Researcher: The target is a cupin domain-containing protein from Pseudomonas, with this sequence: MSGLTFFKLSDPGIGETGAPAADRLVEGAPTWTTWQLDQQSDRNVATGIWEVTPGAYRSVKGTTWEYCHILSGVSELIEDGQLPRRIQAGDSFVMKPGFTGVWKVLETTRKVWVTVEQQE

The starting nanobody, numbered sequentially along its chain, is: QVQLQESGGGLVQAGGSLRLSCATSTHDSSIFALAWFRQAPGKEREFVAVLNWVLGSTDYANSVKNRFTISRDNAKNTVYLQMNSLKPEDTAVYYCAAFVEGDREKYGYATVNWGQGTQVTVSS

Modelled complex:
Amino acid sequence: MSGLTFFKLSDPGIGETGAPAADRLVEGAPTWTTWQLDQQSDRNVATGIWEVTPGAYRSVKGTTWEYCHILSGVSELIEDGQLPRRIQAGDSFVMKPGFTGVWKVLETTRKVWVTVEQQE
Amino acid sequence: QVQLQESGGGLVQAGGSLRLSCATSTHDSSIFALAWFRQAPGKEREFVAVLNWVLGSTDYANSVKNRFTISRDNAKNTVYLQMNSLKPEDTAVYYCAAFVEGDREKYGYATVNWGQGTQVTVSS
Repeated sequence: MSGLTFFKLSDPGIGETGAPAADRLVEGAPTWTTWQLDQQSDRNVATGIWEVTPGAYRSVKGTTWEYCHILSGVSELIEDGQLPRRIQAGDSFVMKPGFTGVWKVLETTRKVWVTVEQQE
Repeated sequence: QVQLQESGGGLVQAGGSLRLSCATSTHDSSIFALAWFRQAPGKEREFVAVLNWVLGSTDYANSVKNRFTISRDNAKNTVYLQMNSLKPEDTAVYYCAAFVEGDREKYGYATVNWGQGTQVTVSS
């Protein structure tokens, strides 16, 4: 078993498509594709690529810690009670457990992500 | 599995009107929104309009605002797209998409079920 997993950022293969649930949809009809490229289930860690089309939805992290690096596109993050924060290619940020806000997609946005689930 | 059937496409002169229909196979309480998308040759599929049943809201792409209207006939499980003042730029295959509540294990997640598409051609 190799100790390395490589991401092909421009051609990540077949992903899993989805959309925001009813109580999460804010504007338009955003749809996304998720590529989970590596996972360490016994450590609650996963990583991959995600891409979303224009629209807006509520982002709720719950117990998830998520690091994001934006590969392309333009979005705004609007934490509840805060002013919008623009994010675009080259930006990195963390959405901490308990985060709630709106992700507004202005131009189709693709990111590399790492999630850690905080359990127990 | 939700089945969607688009109808109402066709050939129309610029300035004319068409009404597209998207019928679901049965009443399905897990559907919470229906949207129209379109795809012109050589272009990526783009959002046109959405009706969210839970929020009671509609939204439109800027390019079709004030010309297109999305509406629902609850009695017929049908969503319509009334397209007025059509332009050659509106020529595309129009797709209906249903947003369906997904697996409870993926909170915040819905699935998208696509129709087969209906061709709209606007000639000058």

Modeller: All structures and binding outcomes here are computed predictions, and none is an assay result.

Researcher: What does F32V in the binder's CDR1 do?

Modeller: Predicted binding is greatly reduced. Phe32 lies against the target's Ala21 and Ala22, and with valine the binder has no reliable placement. Such small target residues probably need a large side chain to reach and cover them. The starting design remains the parent.

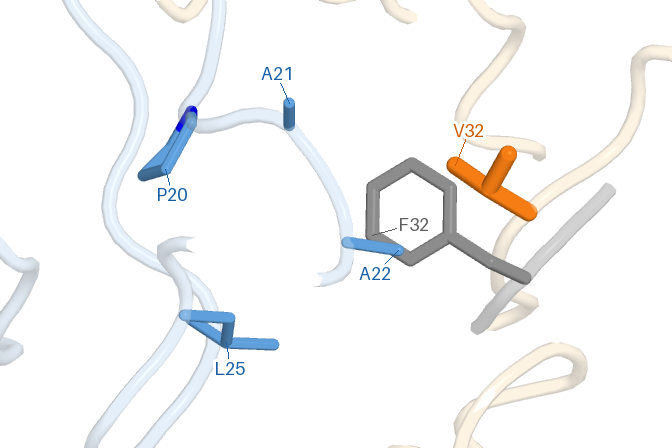
F32V near target Pro20, Ala21, Ala22 and Leu25, with the old side chain gray, the new one orange and target residues blue. In every panel, a dashed line is a polar contact in that particular model; some don't hold up in repeat predictions, and the text doesn't count them.

Researcher: And A35L in CDR1 with D59K in CDR2?

Modeller: Predicted binding is again greatly reduced. Ala35 grazes target Ala29, while Asp59 hydrogen-bonds to the backbone of target Gly28 and sits near the similarly charged Glu27. Lysine might seem a better match, but the variant has no dependable pose. Leucine may crowd the site, or lysine may fit poorly.

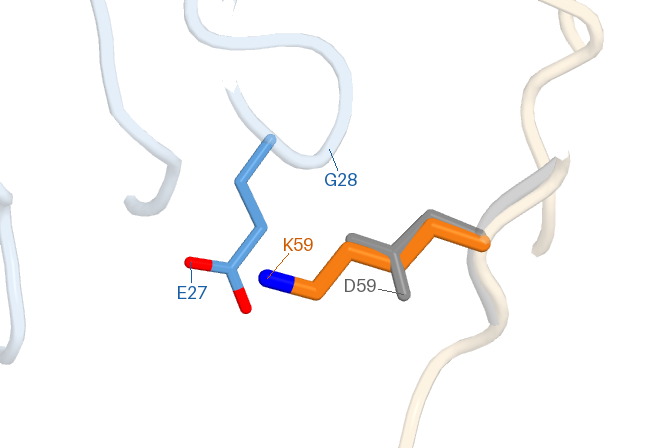
D59K near target Glu27 and Gly28, with the variant laid onto the parent's pose.

Researcher: What about F99Y with E101N, both in CDR3?

Modeller: Predicted binding is improved, and this becomes the parent. Tyr99 keeps phenylalanine's packing against target Ala19, Ala29 and Thr31 and adds a hydrogen bond to the Ala29 backbone. Asn101, like the glutamate, bonds to the backbone of target Ala22. The added hydroxyl is a plausible cause, though losing a charge could also matter.

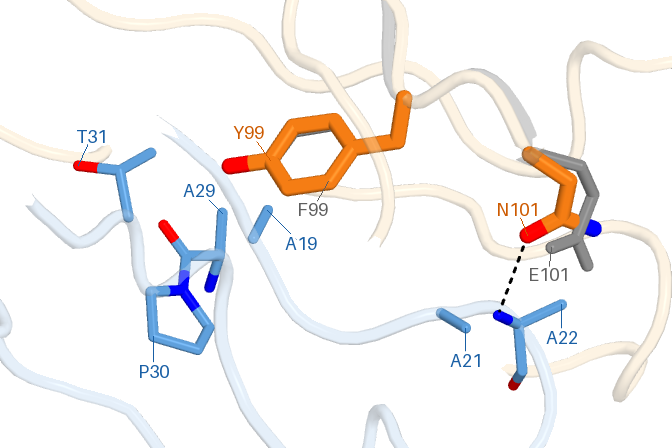
F99Y and E101N with target Ala19, Ala21, Ala22, Ala29, Pro30 and Thr31.

Researcher: How does V50P in CDR2 fare with Y109L in CDR3?

Modeller: The pair reduces predicted binding and is dropped. Val50 touches target Gly28 and Ala29, proline only Ala29. Leu109 still meets target Trp32. The binder's framework residues Phe37 and Phe47 leave Ala29, and Asp59 loses its backbone bond. New contacts, including a salt bridge from binder Glu44 to target Arg110, apparently don't compensate.

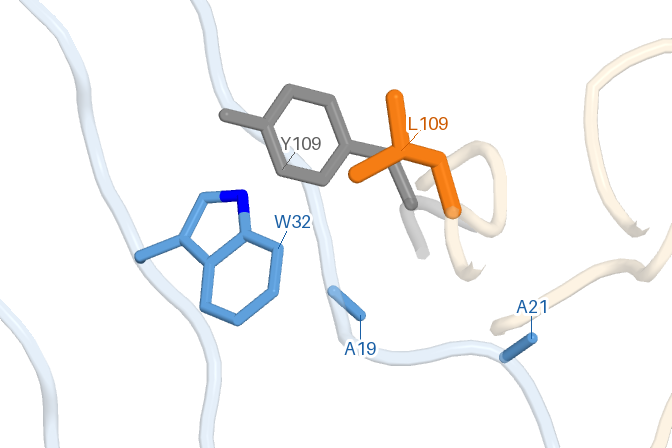
Y109L with target Ala19, Ala21 and Trp32.

Researcher: What happens with L34M in CDR1?

Modeller: It improves predicted binding and is carried forward. Neither residue makes steady contact with the target, so contacts don't explain the gain. Flexible methionine may pack better within the nanobody.

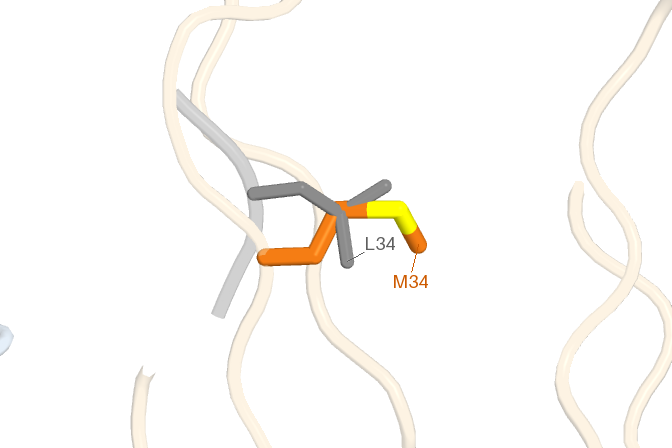
L34M, with no target residue close enough to draw.

Researcher: And G56D in CDR2 with D103G in CDR3?

Modeller: Predicted binding is improved, so both join the parent. Neither position consistently touches the target, before or after. Exchanging glycine and aspartate alters loop flexibility and charge placement, which might help indirectly, but neither substitution can be credited alone.

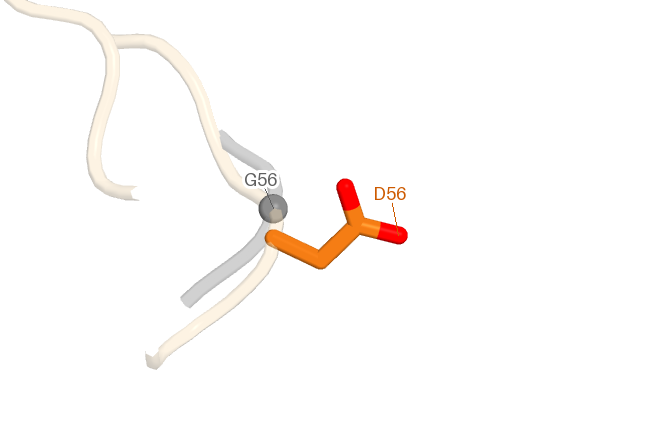
G56D, with no target residue close enough to draw.

Researcher: What do G102V and E105K do in CDR3?

Modeller: They greatly reduce predicted binding, and the parent stays. Position 102 has no steady target contact either way, but Glu105 rests on target Ala21 and lysine doesn't. The parent's salt bridge from binder Arg104 to target Glu16 also disappears, as does binder Leu55's contact with target Val26. Reversing a charge or restricting the backbone could have reshaped CDR3.

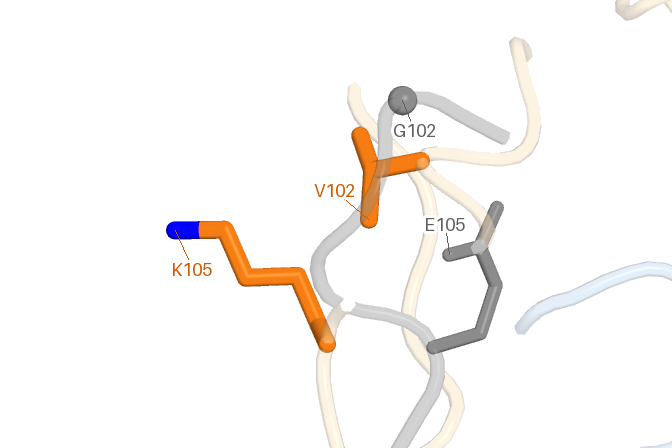
E105K and G102V, with the parent laid onto the variant's pose and no target residue close enough to draw.

Researcher: Suppose G102V is paired with S57R in CDR2.

Modeller: Predicted binding is reduced, so neither is kept. Ser57 has no steady target contact, and arginine only brushes target Val26 and Glu27, forming no salt bridge. Val102 again stays clear of the target. Both variants containing it lose ground, suggesting that glycine's flexibility is useful, though G102V isn't isolated.

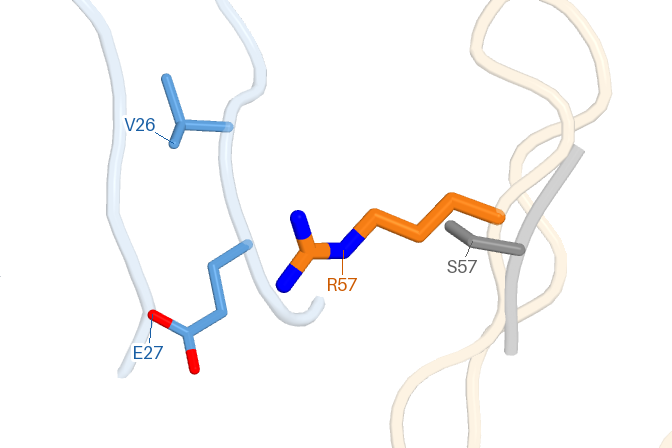
S57R with target Val26 and Glu27.

Researcher: What about D59N with Y109F?

Modeller: The result is reduced predicted binding, and the parent stands. Asn59 removes the like charge beside target Glu27 and bonds to the Gly28 backbone, which Asp59 no longer does in this parent. Phe109 keeps target Trp32 and adds Glu16 and Gly18. These contacts look favorable and don't explain the loss.

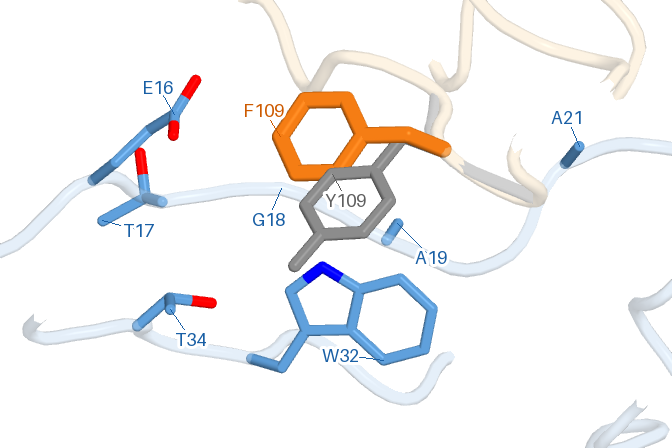
Y109F with target Glu16, Thr17, Gly18, Ala19, Ala21, Trp32 and Thr34.

Researcher: And I31L in CDR1 with L55V in CDR2?

Modeller: Predicted binding is reduced, and both are discarded. Position 31 makes no steady target contact with either residue. Leu55 lies against target Val26, a hydrophobic pairing that the shorter valine loses, although binder Val54 picks up target Ala22. The lost reach may matter, but either substitution could be responsible.

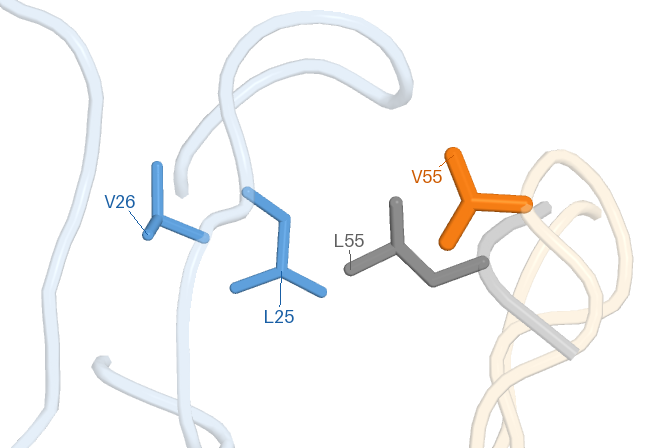
L55V with target Leu25 and Val26.

Researcher: What if Y99F and N101E restore the starting residues?

Modeller: Predicted binding is greatly reduced, so Tyr99 and Asn101 stay. Phe99 keeps the packing but loses the hydrogen bond to target Ala29. Glu101 bonds to the backbone of target Ala22, which Asn101 only grazes in this parent. Since position 101 gains contact, I suspect the missing hydroxyl, but the two substitutions aren't separated.

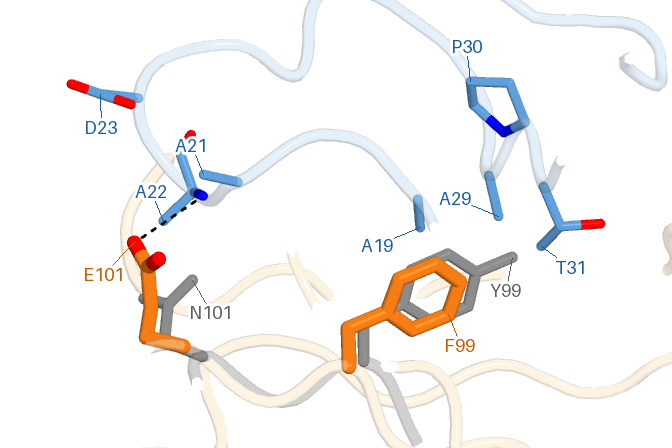
Y99F and N101E with target Ala19, Ala21, Ala22, Asp23, Ala29, Pro30 and Thr31.

Researcher: How does L55F do?

Modeller: It reduces predicted binding, and leucine is retained. The ring gives up target Val26 and only skims Ala22 and Leu25. Valine also misses Val26, so leucine's particular length and shape seem to suit this spot.

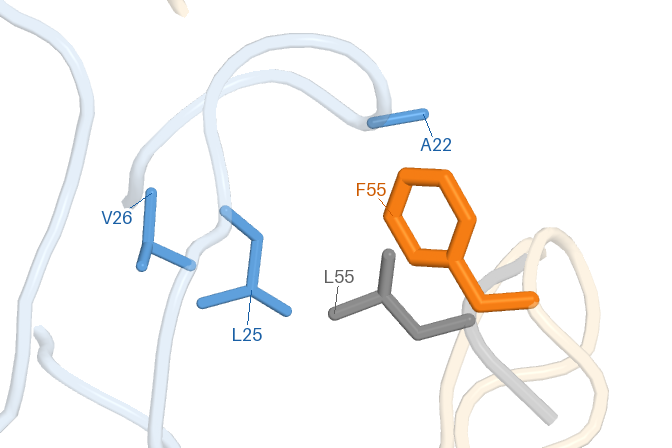
L55F with target Ala22, Leu25 and Val26.

Researcher: What about Y107P in CDR3?

Modeller: Predicted binding is reduced here, leaving the parent in place. Both residues make only glancing contact with target Arg24. Elsewhere, binder Leu55 loses target Val26, while Phe47 and Asp59 gain contact with target Gly28. Proline's constrained backbone may alter CDR3 and shift how the binder sits.

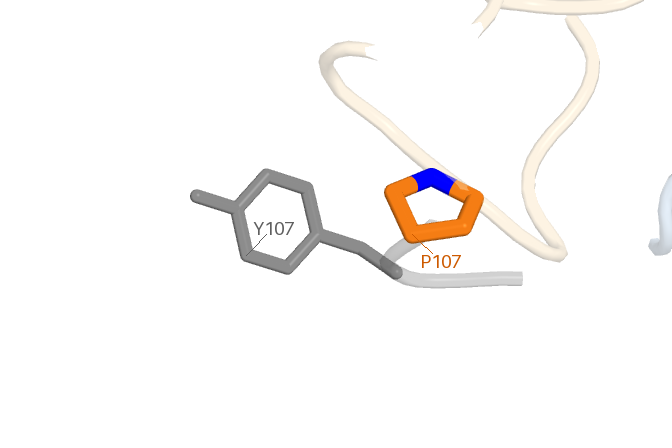
Y107P, with no target residue close enough to draw.

Researcher: And I31L alone?

Modeller: By itself it reduces predicted binding and isn't kept. Neither side chain steadily touches the target, and binder Asp59 even regains its bond to target Gly28, so contacts offer no explanation. It also means the earlier paired loss can't simply be assigned to L55V.

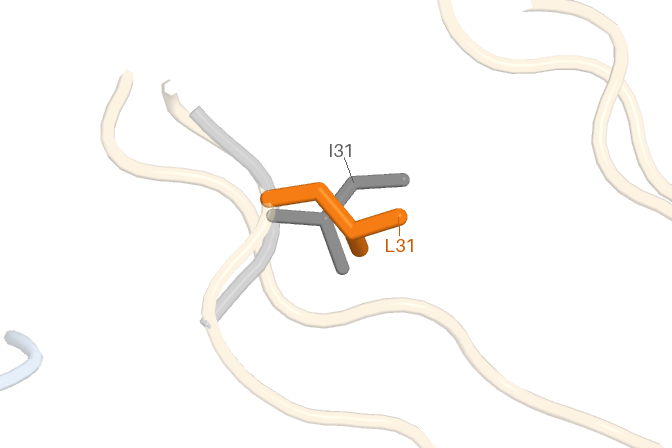
I31L, with no target residue close enough to draw.

Researcher: What does G108T do in CDR3?

Modeller: Predicted binding is greatly reduced, so glycine stays. Gly108 forms a backbone-to-backbone hydrogen bond with target Ala21. Threonine loses it and only brushes target Ala21, Asp23 and Arg24. Having no side chain probably lets glycine adopt the shape and close approach that the bond requires.

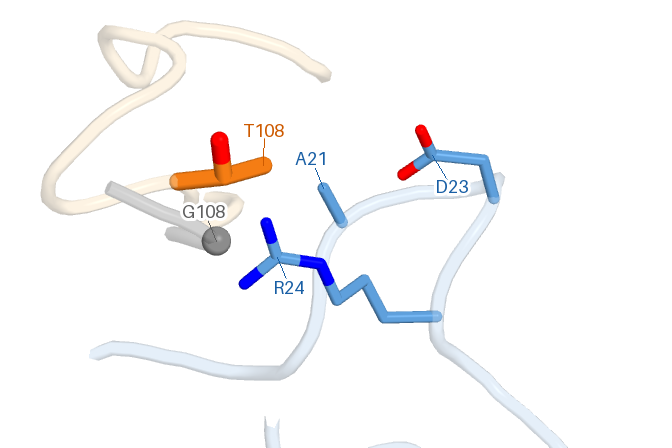
G108T with target Ala21, Asp23 and Arg24.

Researcher: And F32Y with Y109L?

Modeller: Together they greatly reduce predicted binding and are dropped. Tyr32 keeps target Ala21 and Ala22 and adds a hydrogen bond to the Pro20 backbone. Leu109 still touches target Trp32, while binder Leu55 moves from target Val26 to Leu25. The hydroxyl may displace the binder, or leucine may be a poor replacement for an aromatic ring against tryptophan. Both Y109L variants fare worse, but each includes another substitution.

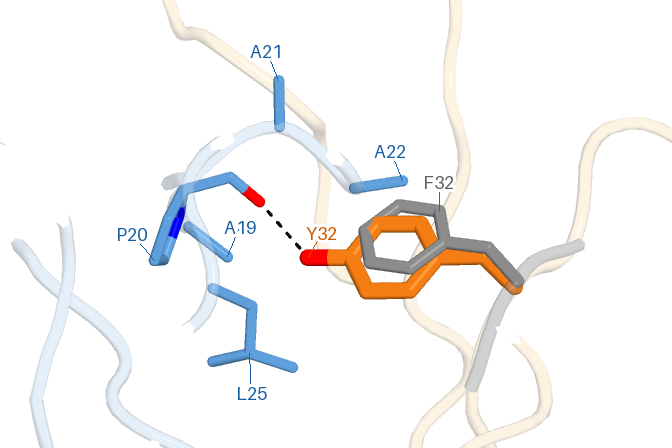
F32Y with target Ala19, Pro20, Ala21, Ala22 and Leu25.

Researcher: Which design is best overall?

Modeller: The parent carrying L34M, G56D, F99Y, E101N and D103G. Its predicted binding is greatly improved over the start, and its interface is modelled with confidence.

Its sequence is: QVQLQESGGGLVQAGGSLRLSCATSTHDSSIFAMAWFRQAPGKEREFVAVLNWVLDSTDYANSVKNRFTISRDNAKNTVYLQMNSLKPEDTAVYYCAAYVNGGREKYGYATVNWGQGTQVTVSS

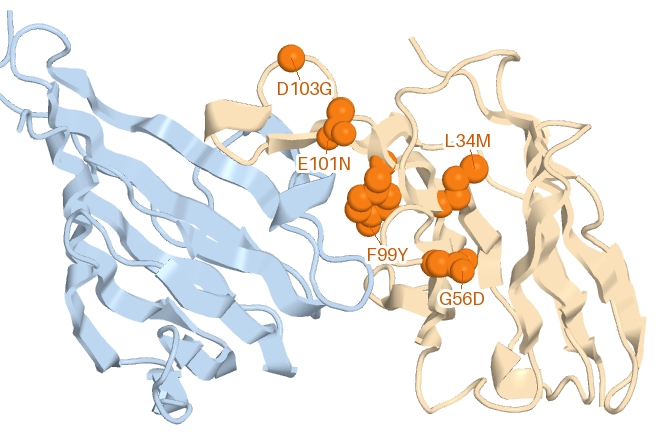
The final complex, with the target pale blue, the binder pale orange and side chains that differ from the start as orange spheres.

Researcher: So what does this target want from a binder?

Modeller: The site runs from target Glu16 to Trp32 and is rich in small residues and accessible backbone. The predictions favor covering these with aromatic and hydrophobic side chains: binder Phe32 on Ala21 and Ala22, Phe37, Phe47 and Val50 around Ala29, Leu55 on Val26, and Tyr109 on Trp32. They favor Tyr99, which both packs and bonds to the Ala29 backbone, together with Asn101.

In the binder's CDR3, Gly108 and Ala110 pair their backbones with target Ala21 and Ala19, Arg104 forms a salt bridge with Glu16, and Glu105 rests on Ala21. Without steady contact, Ile31, Met34 and the pair Asp56 and Gly103 are also favored.

The predictions argue against shrinking Phe32, putting a ring at 55, proline at 107 or a branched side chain at 108. Less certainly, they disfavor valine at 102 and replacing Tyr109. Neither variant that removes Asp59's charge beside target Glu27 helps, and an extra hydrogen bond is no guarantee of better predicted binding.